Student: The target is a response regulatory domain-containing protein from Actinoplanes, possibly just one domain of it: MHQPTILVVEDDPDILEVTELALKSRGFQTLGASAGADAVDICRTRQGQIDAIVADLSIPGDQSRFTDTVAAEYPNIKIVYATGIPRHIALSTGMVQANAPYLQKPVDADLLASVLRGQLLGTG

The starting binder is a nanobody: QVQLQESGGGLVQAGGSLRLSCAASGSTSSIYYIGWYRQAPGKEREQVAGIIDGRTPYYADSVKGRFTISRDNDTVYLQMNSLKPEDTAVYYCAATTNKHYMDEEDMGYWGQGTQVTVSS

How does it sit?

Tutor: Every structure and binding outcome here is computed, not measured. Numbering is sequential along each chain, with no antibody scheme. The binder's CDR2 covers a short helix: Tyr58 lies against target His88, Ile89 and Ser92, Ile52 against target Ile89, and Thr56 against target Thr93 and Met95. Framework Gln47 hydrogen-bonds to target His88.

In CDR3, Lys99 forms a salt bridge with target Asp11, His100 and Tyr101 meet target Lys105, and Met102 rests on target Ile85 and Pro86.

Student: What happens with tyrosine 58 to methionine and tyrosine 101 to methionine?

Tutor: Predicted binding is greatly reduced, and the variant cannot be placed reliably. Both mutations remove rings that lay against the target, and flexible methionine may replace those broad surfaces poorly.

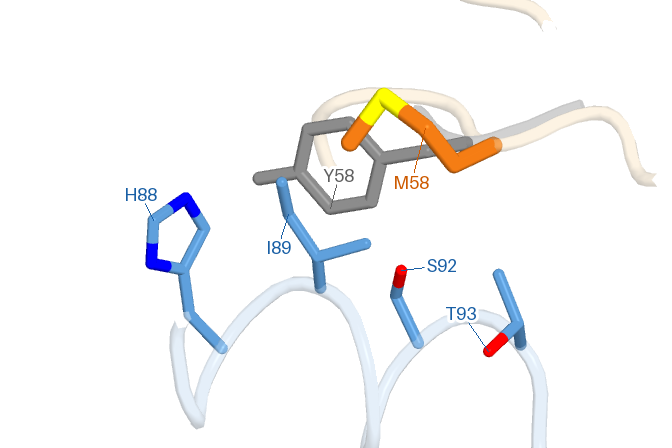
Binder tyrosine 58 (gray) to methionine (orange), with target His88, Ile89, Ser92 and Thr93 (blue). Only one of the repeated predictions is pictured each time, with dashes for its possible hydrogen bonds; a bond that most other predictions lack is treated as absent in the text.

Student: And tyrosine 32 to leucine with tyrosine 58 to phenylalanine?

Tutor: This variant is predicted to bind much more weakly, with no dependable placement. Tyr32, in CDR1, only grazed target Ser58 and Ile85. Losing its ring or the hydroxyl of binder Tyr58 could be responsible.

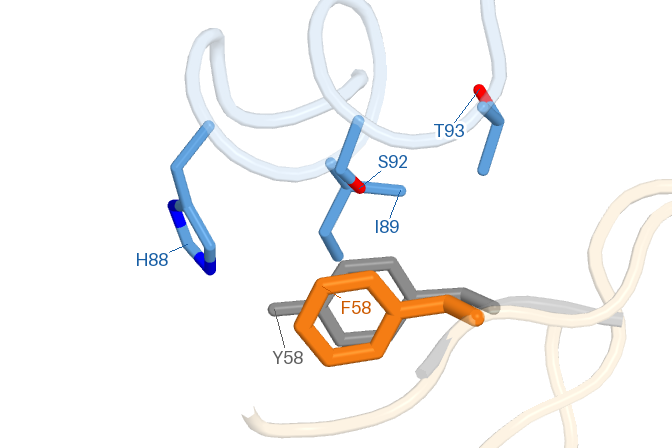
Tyrosine 58 to phenylalanine, with target His88, Ile89 and Ser92.

Student: Tyrosine 32 to phenylalanine and tyrosine 58 to glycine?

Tutor: Predicted binding is reduced. The new contacts are uncertain, but glycine leaves no side chain to cover the target helix.

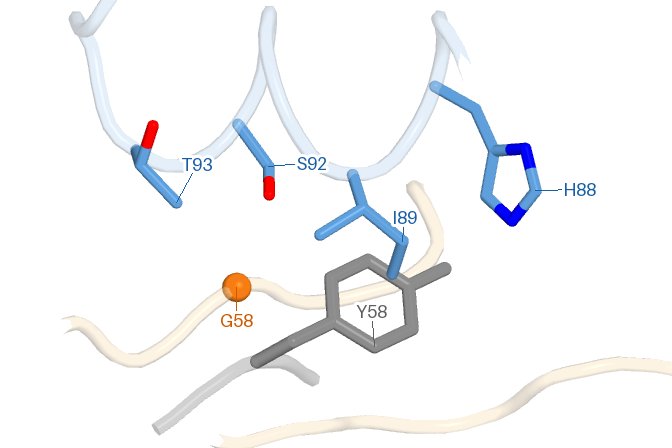
Tyrosine 58 to glycine, with target His88, Ile89 and Ser92.

Student: What about arginine 55 to tyrosine and tyrosine 59 to aspartate?

Tutor: The pair is predicted to bind more weakly. These CDR2 residues only brushed target Gln63 and Ser92, respectively, and the new arrangement is unclear, so contacts don't explain the loss.

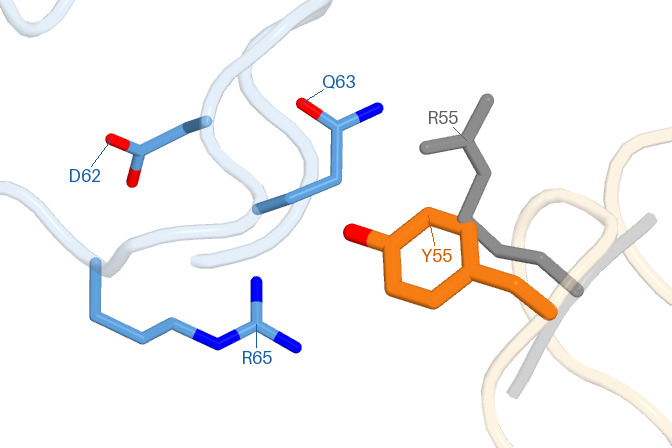
Arginine 55 to tyrosine, with target Asp62, Gln63 and Arg65.

Student: Tyrosine 32 to isoleucine with arginine 55 to serine?

Tutor: Predicted binding is reduced. Both original residues were peripheral, and without a trustworthy structure the cause stays open.

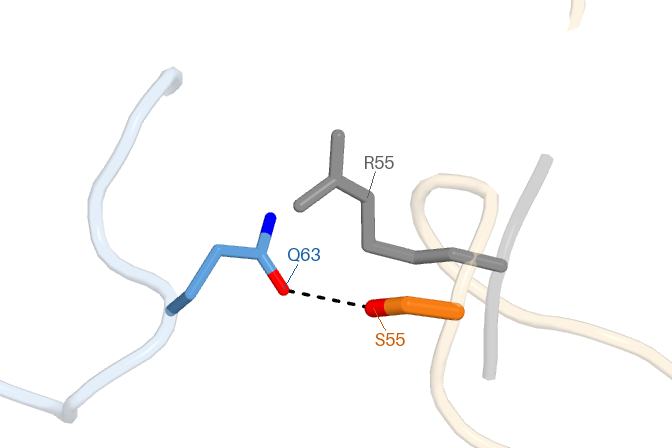
Arginine 55 to serine, with target Gln63.

Student: In CDR3, lysine 99 to histidine and histidine 100 to tryptophan?

Tutor: Much weaker binding is predicted, with no settled orientation. Histidine is shorter than lysine and mostly neutral, so it probably forfeits the salt bridge to target Asp11. Tryptophan may crowd target Ile15 and Lys105, which His100 touched.

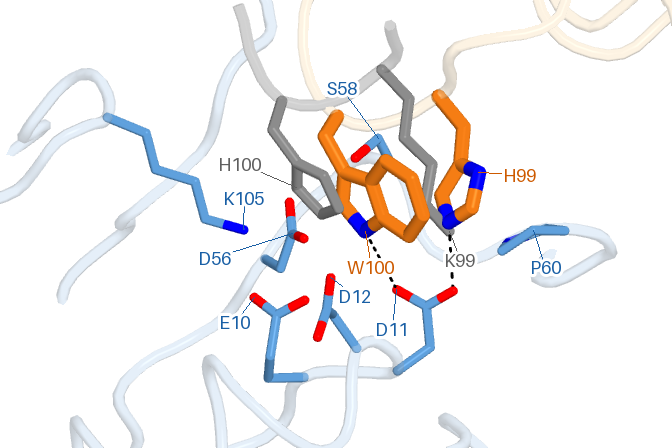
Lysine 99 to histidine and histidine 100 to tryptophan, with target Glu10, Asp11, Asp56 and Lys105.

Student: Lysine 99 to tyrosine and tyrosine 101 to tryptophan?

Tutor: Predicted binding is sharply reduced, and the geometry is unresolved. Losing the charge facing target Asp11 is again a plausible cause, though a larger ring beside target Lys105 and Pro106 may contribute.

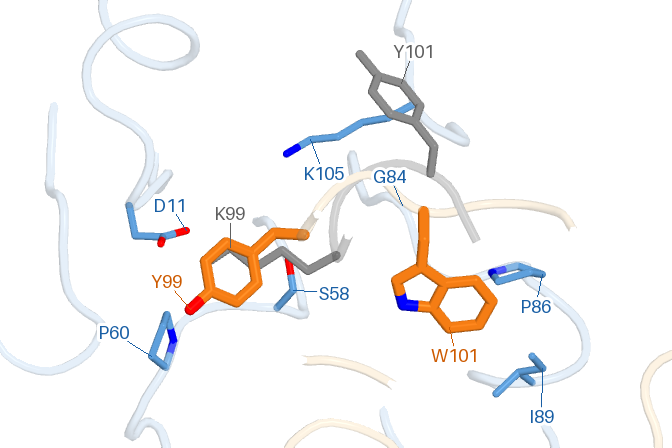
Lysine 99 to tyrosine and tyrosine 101 to tryptophan, with target Asp11, Ser58 and Lys105.

Student: How about histidine 100 to aspartate and aspartate 103 to leucine?

Tutor: This variant is predicted to bind more tightly and becomes the parent sequence. Asp100 replaces a hydrogen bond to target Lys105 with a salt bridge, despite lying near the target's acidic Glu10, Asp12 and Asp56. Lys99 gains salt bridges to target Glu10 and Asp56, perhaps offsetting that repulsion. Position 103 trades a hydrogen bond to target Gln104 for nonpolar contact with target Pro86. Either mutation could supply the gain.

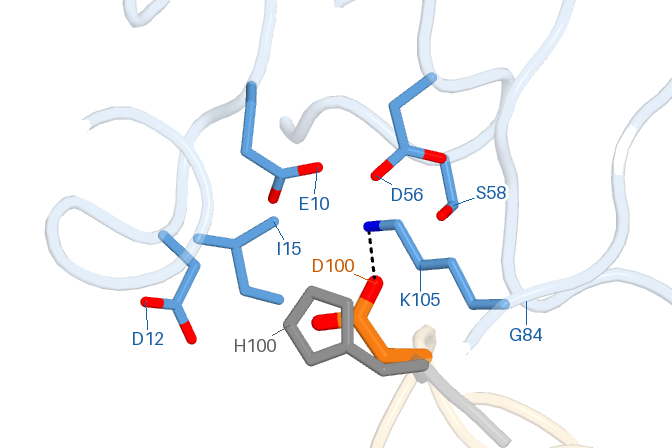
Histidine 100 to aspartate, with target Glu10, Asp12, Asp56 and Lys105.

Student: Tyrosine 32 to tryptophan and isoleucine 52 to proline?

Tutor: Predicted binding is greatly reduced, and no reliable complex emerges. In the parent sequence, Tyr32 meets target Ser58 and Ile52 meets target Ile89. Proline restricts the backbone and might distort CDR2, but its effect isn't isolated.

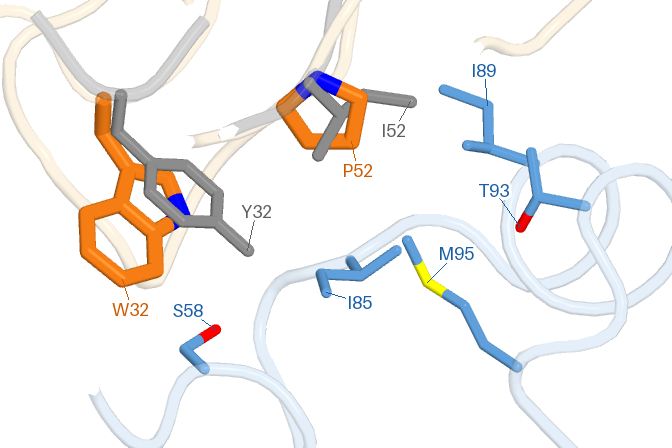
Tyrosine 32 to tryptophan and isoleucine 52 to proline, with target Ser58, Ile85 and Ile89.

Student: Aspartate 53 to isoleucine with tyrosine 101 to arginine?

Tutor: Predicted binding is improved, and both mutations carry forward. Their own contacts explain little: position 53 has no consistent partner before or after, and Arg101 merely skims target Gly84 and Pro106. A shift in seating may matter. Tyr33 gains target Ile89, Ile52 moves to target Ile85 and Arg55 reaches target Met95, while Thr56 draws back from target Thr93.

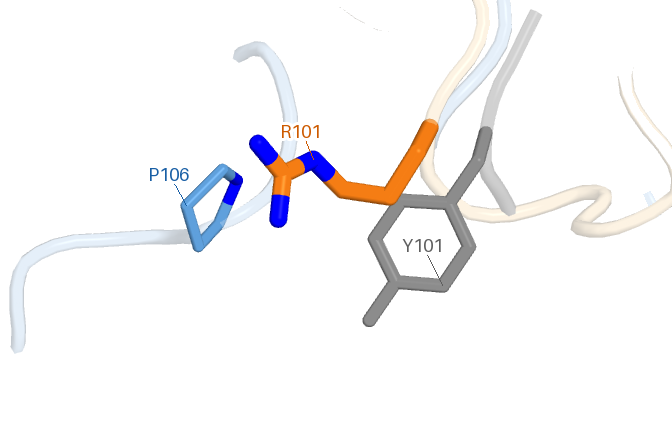
Tyrosine 101 to arginine, with target Pro106.

Student: What of tyrosine 32 to tryptophan with aspartate 106 to glutamate?

Tutor: It is predicted to bind more tightly, making it the parent sequence. The larger ring settles against target Ser58, which tyrosine by now only grazed, although Lys99 loses a hydrogen bond to that serine. Neither acid at 106 makes lasting contact. Since tryptophan is accommodated here, proline looks the likelier cause of the earlier loss.

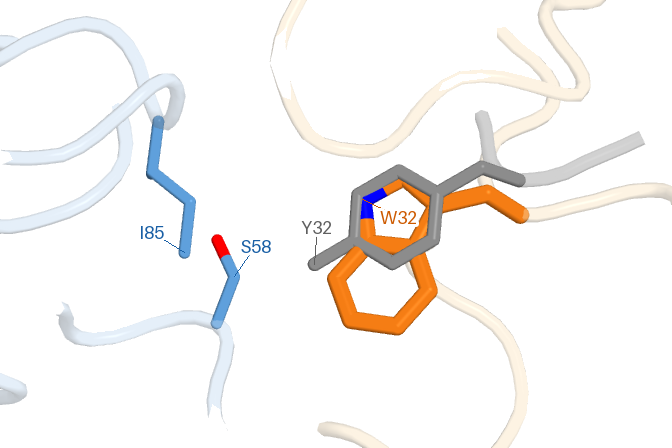
Tyrosine 32 to tryptophan, with target Ser58 and Ile85.

Student: Isoleucine 52 to tyrosine and proline 57 to phenylalanine?

Tutor: Predicted binding is reduced. Tyr52 leaves target Ile85 for target Pro86 and Ile89, while Tyr33 loses target Ile89, Gln47 its hydrogen bond to target His88, and Arg55 its hydrogen bond to the backbone of target Leu57. The bulkier ring may displace useful neighbours. Position 57 stays marginal.

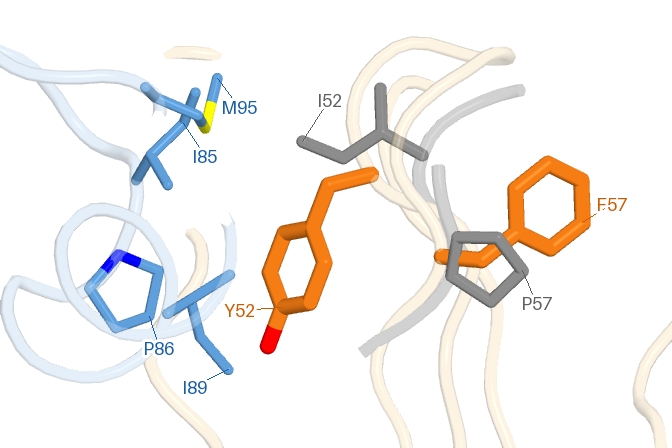
Isoleucine 52 to tyrosine and proline 57 to phenylalanine, with target Ile85, Pro86 and Ile89.

Student: Tryptophan 32 to tyrosine and glutamate 106 to tyrosine?

Tutor: This one is predicted to bind more weakly. Position 32 returns to a glancing touch on target Ser58, and Tyr106 hardly reaches target Pro106. That suggests tryptophan helps, though position 106 changes in both comparisons.

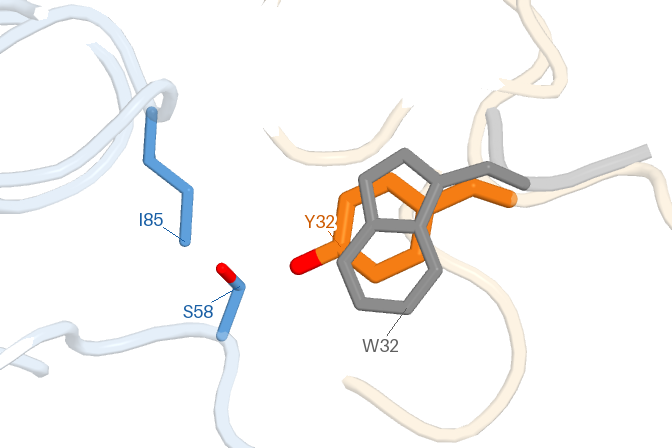
Tryptophan 32 to tyrosine, with target Ser58 and Ile85.

Student: Arginine 55 to tyrosine with threonine 56 to isoleucine?

Tutor: Predicted binding is reduced. Tyr55 lies against target Met95 and Ile56 against target Thr93, but this packing may not repay the lost hydrogen bond to the backbone of target Leu57.

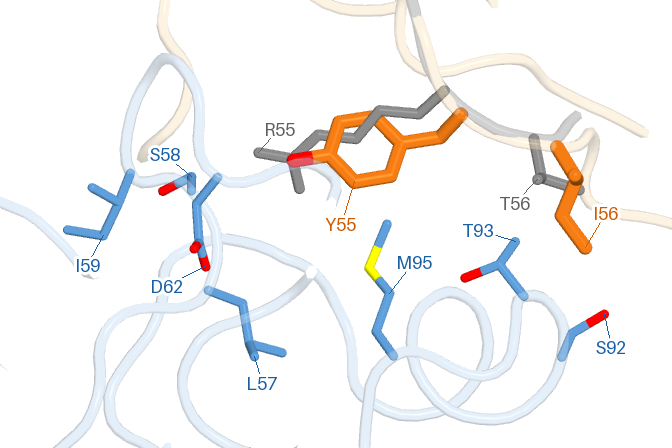
Arginine 55 to tyrosine and threonine 56 to isoleucine, with target Leu57, Thr93 and Met95.

Student: And arginine 55 to tyrosine with methionine 102 to tyrosine?

Tutor: The variant is predicted to bind far more weakly. Tyr55 exchanges that same bond for contact with target Arg65 and Met95. Tyr102 still covers target Ile85 and Pro86 and adds a hydrogen bond to target Ser58. A rigid ring might fit worse than methionine, but the contacts don't explain so large a drop.

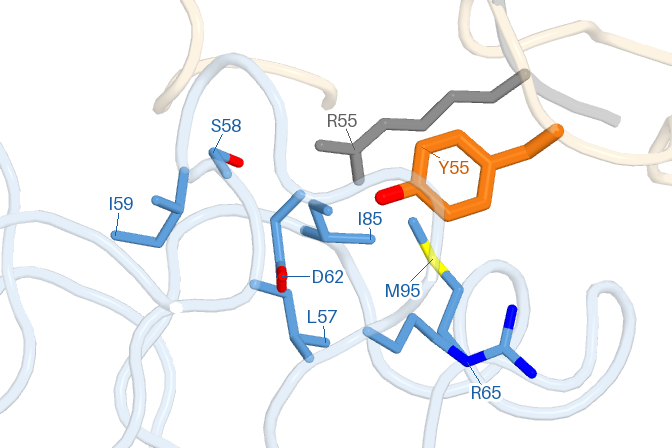
Arginine 55 to tyrosine, with target Leu57, Arg65 and Met95.

Student: Tyrosine 33 to lysine and tyrosine 58 to aspartate?

Tutor: Predicted binding is greatly reduced, leaving the binder's position uncertain. Both rings covered target Ile89, and charged groups probably resist shedding water to lie on that nonpolar surface.

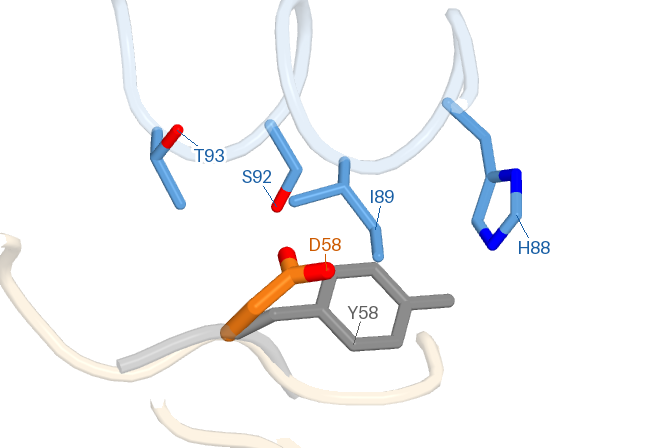
Tyrosine 58 to aspartate, overlaid on the parent sequence's pose, with target His88, Ile89 and Ser92.

Student: Threonine 56 to serine and aspartate 100 to asparagine?

Tutor: Predicted binding is essentially unchanged, so the parent sequence stays. Position 56 still just brushes target Thr93. Asn100 swaps the salt bridge with target Lys105 for a hydrogen bond but removes a like charge near target Asp56, and those effects may cancel.

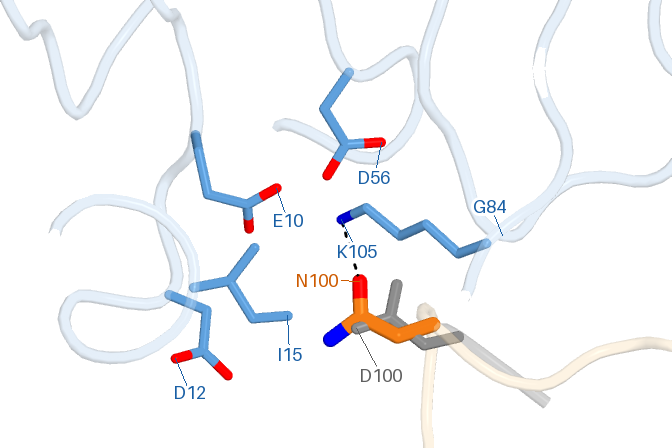
Aspartate 100 to asparagine, with target Glu10, Asp56 and Lys105.

Student: Which design comes out best overall?

Tutor: The one carrying Trp32, Ile53, Asp100, Arg101, Leu103 and Glu106. It is predicted to bind much more tightly than the start, with moderate confidence in the modelled interface: QVQLQESGGGLVQAGGSLRLSCAASGSTSSIWYIGWYRQAPGKEREQVAGIIIGRTPYYADSVKGRFTISRDNDTVYLQMNSLKPEDTAVYYCAATTNKDRMLEEEMGYWGQGTQVTVSS

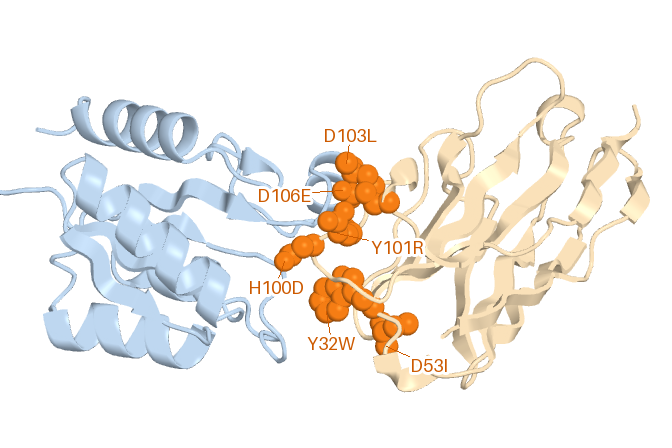
The final complex, with the target pale blue, the binder pale orange and the side chains that differ from the start as orange spheres.

Student: So what does this target want from a binder?

Tutor: The predictions favor a positive Lys99 among target Glu10, Asp11 and Asp56, beside a small polar residue, Asp100 or Asn100, for target Lys105. They favor aromatic Tyr33 and Tyr58 on the helix around target Ile89, and nonpolar Ile52, Met102 and Leu103 over target Ile85 and Pro86. Around these, Trp32 covers target Ser58, while Gln47 and Arg55 hydrogen-bond to target His88 and the backbone of target Leu57.

Because the mutations come in pairs, individual preferences remain inferences. Still, the predictions argue against replacing the binder's Lys99, Tyr58 or Arg55, putting charges against target Ile89, or introducing proline at binder position 52 or tyrosine at 52 or 102.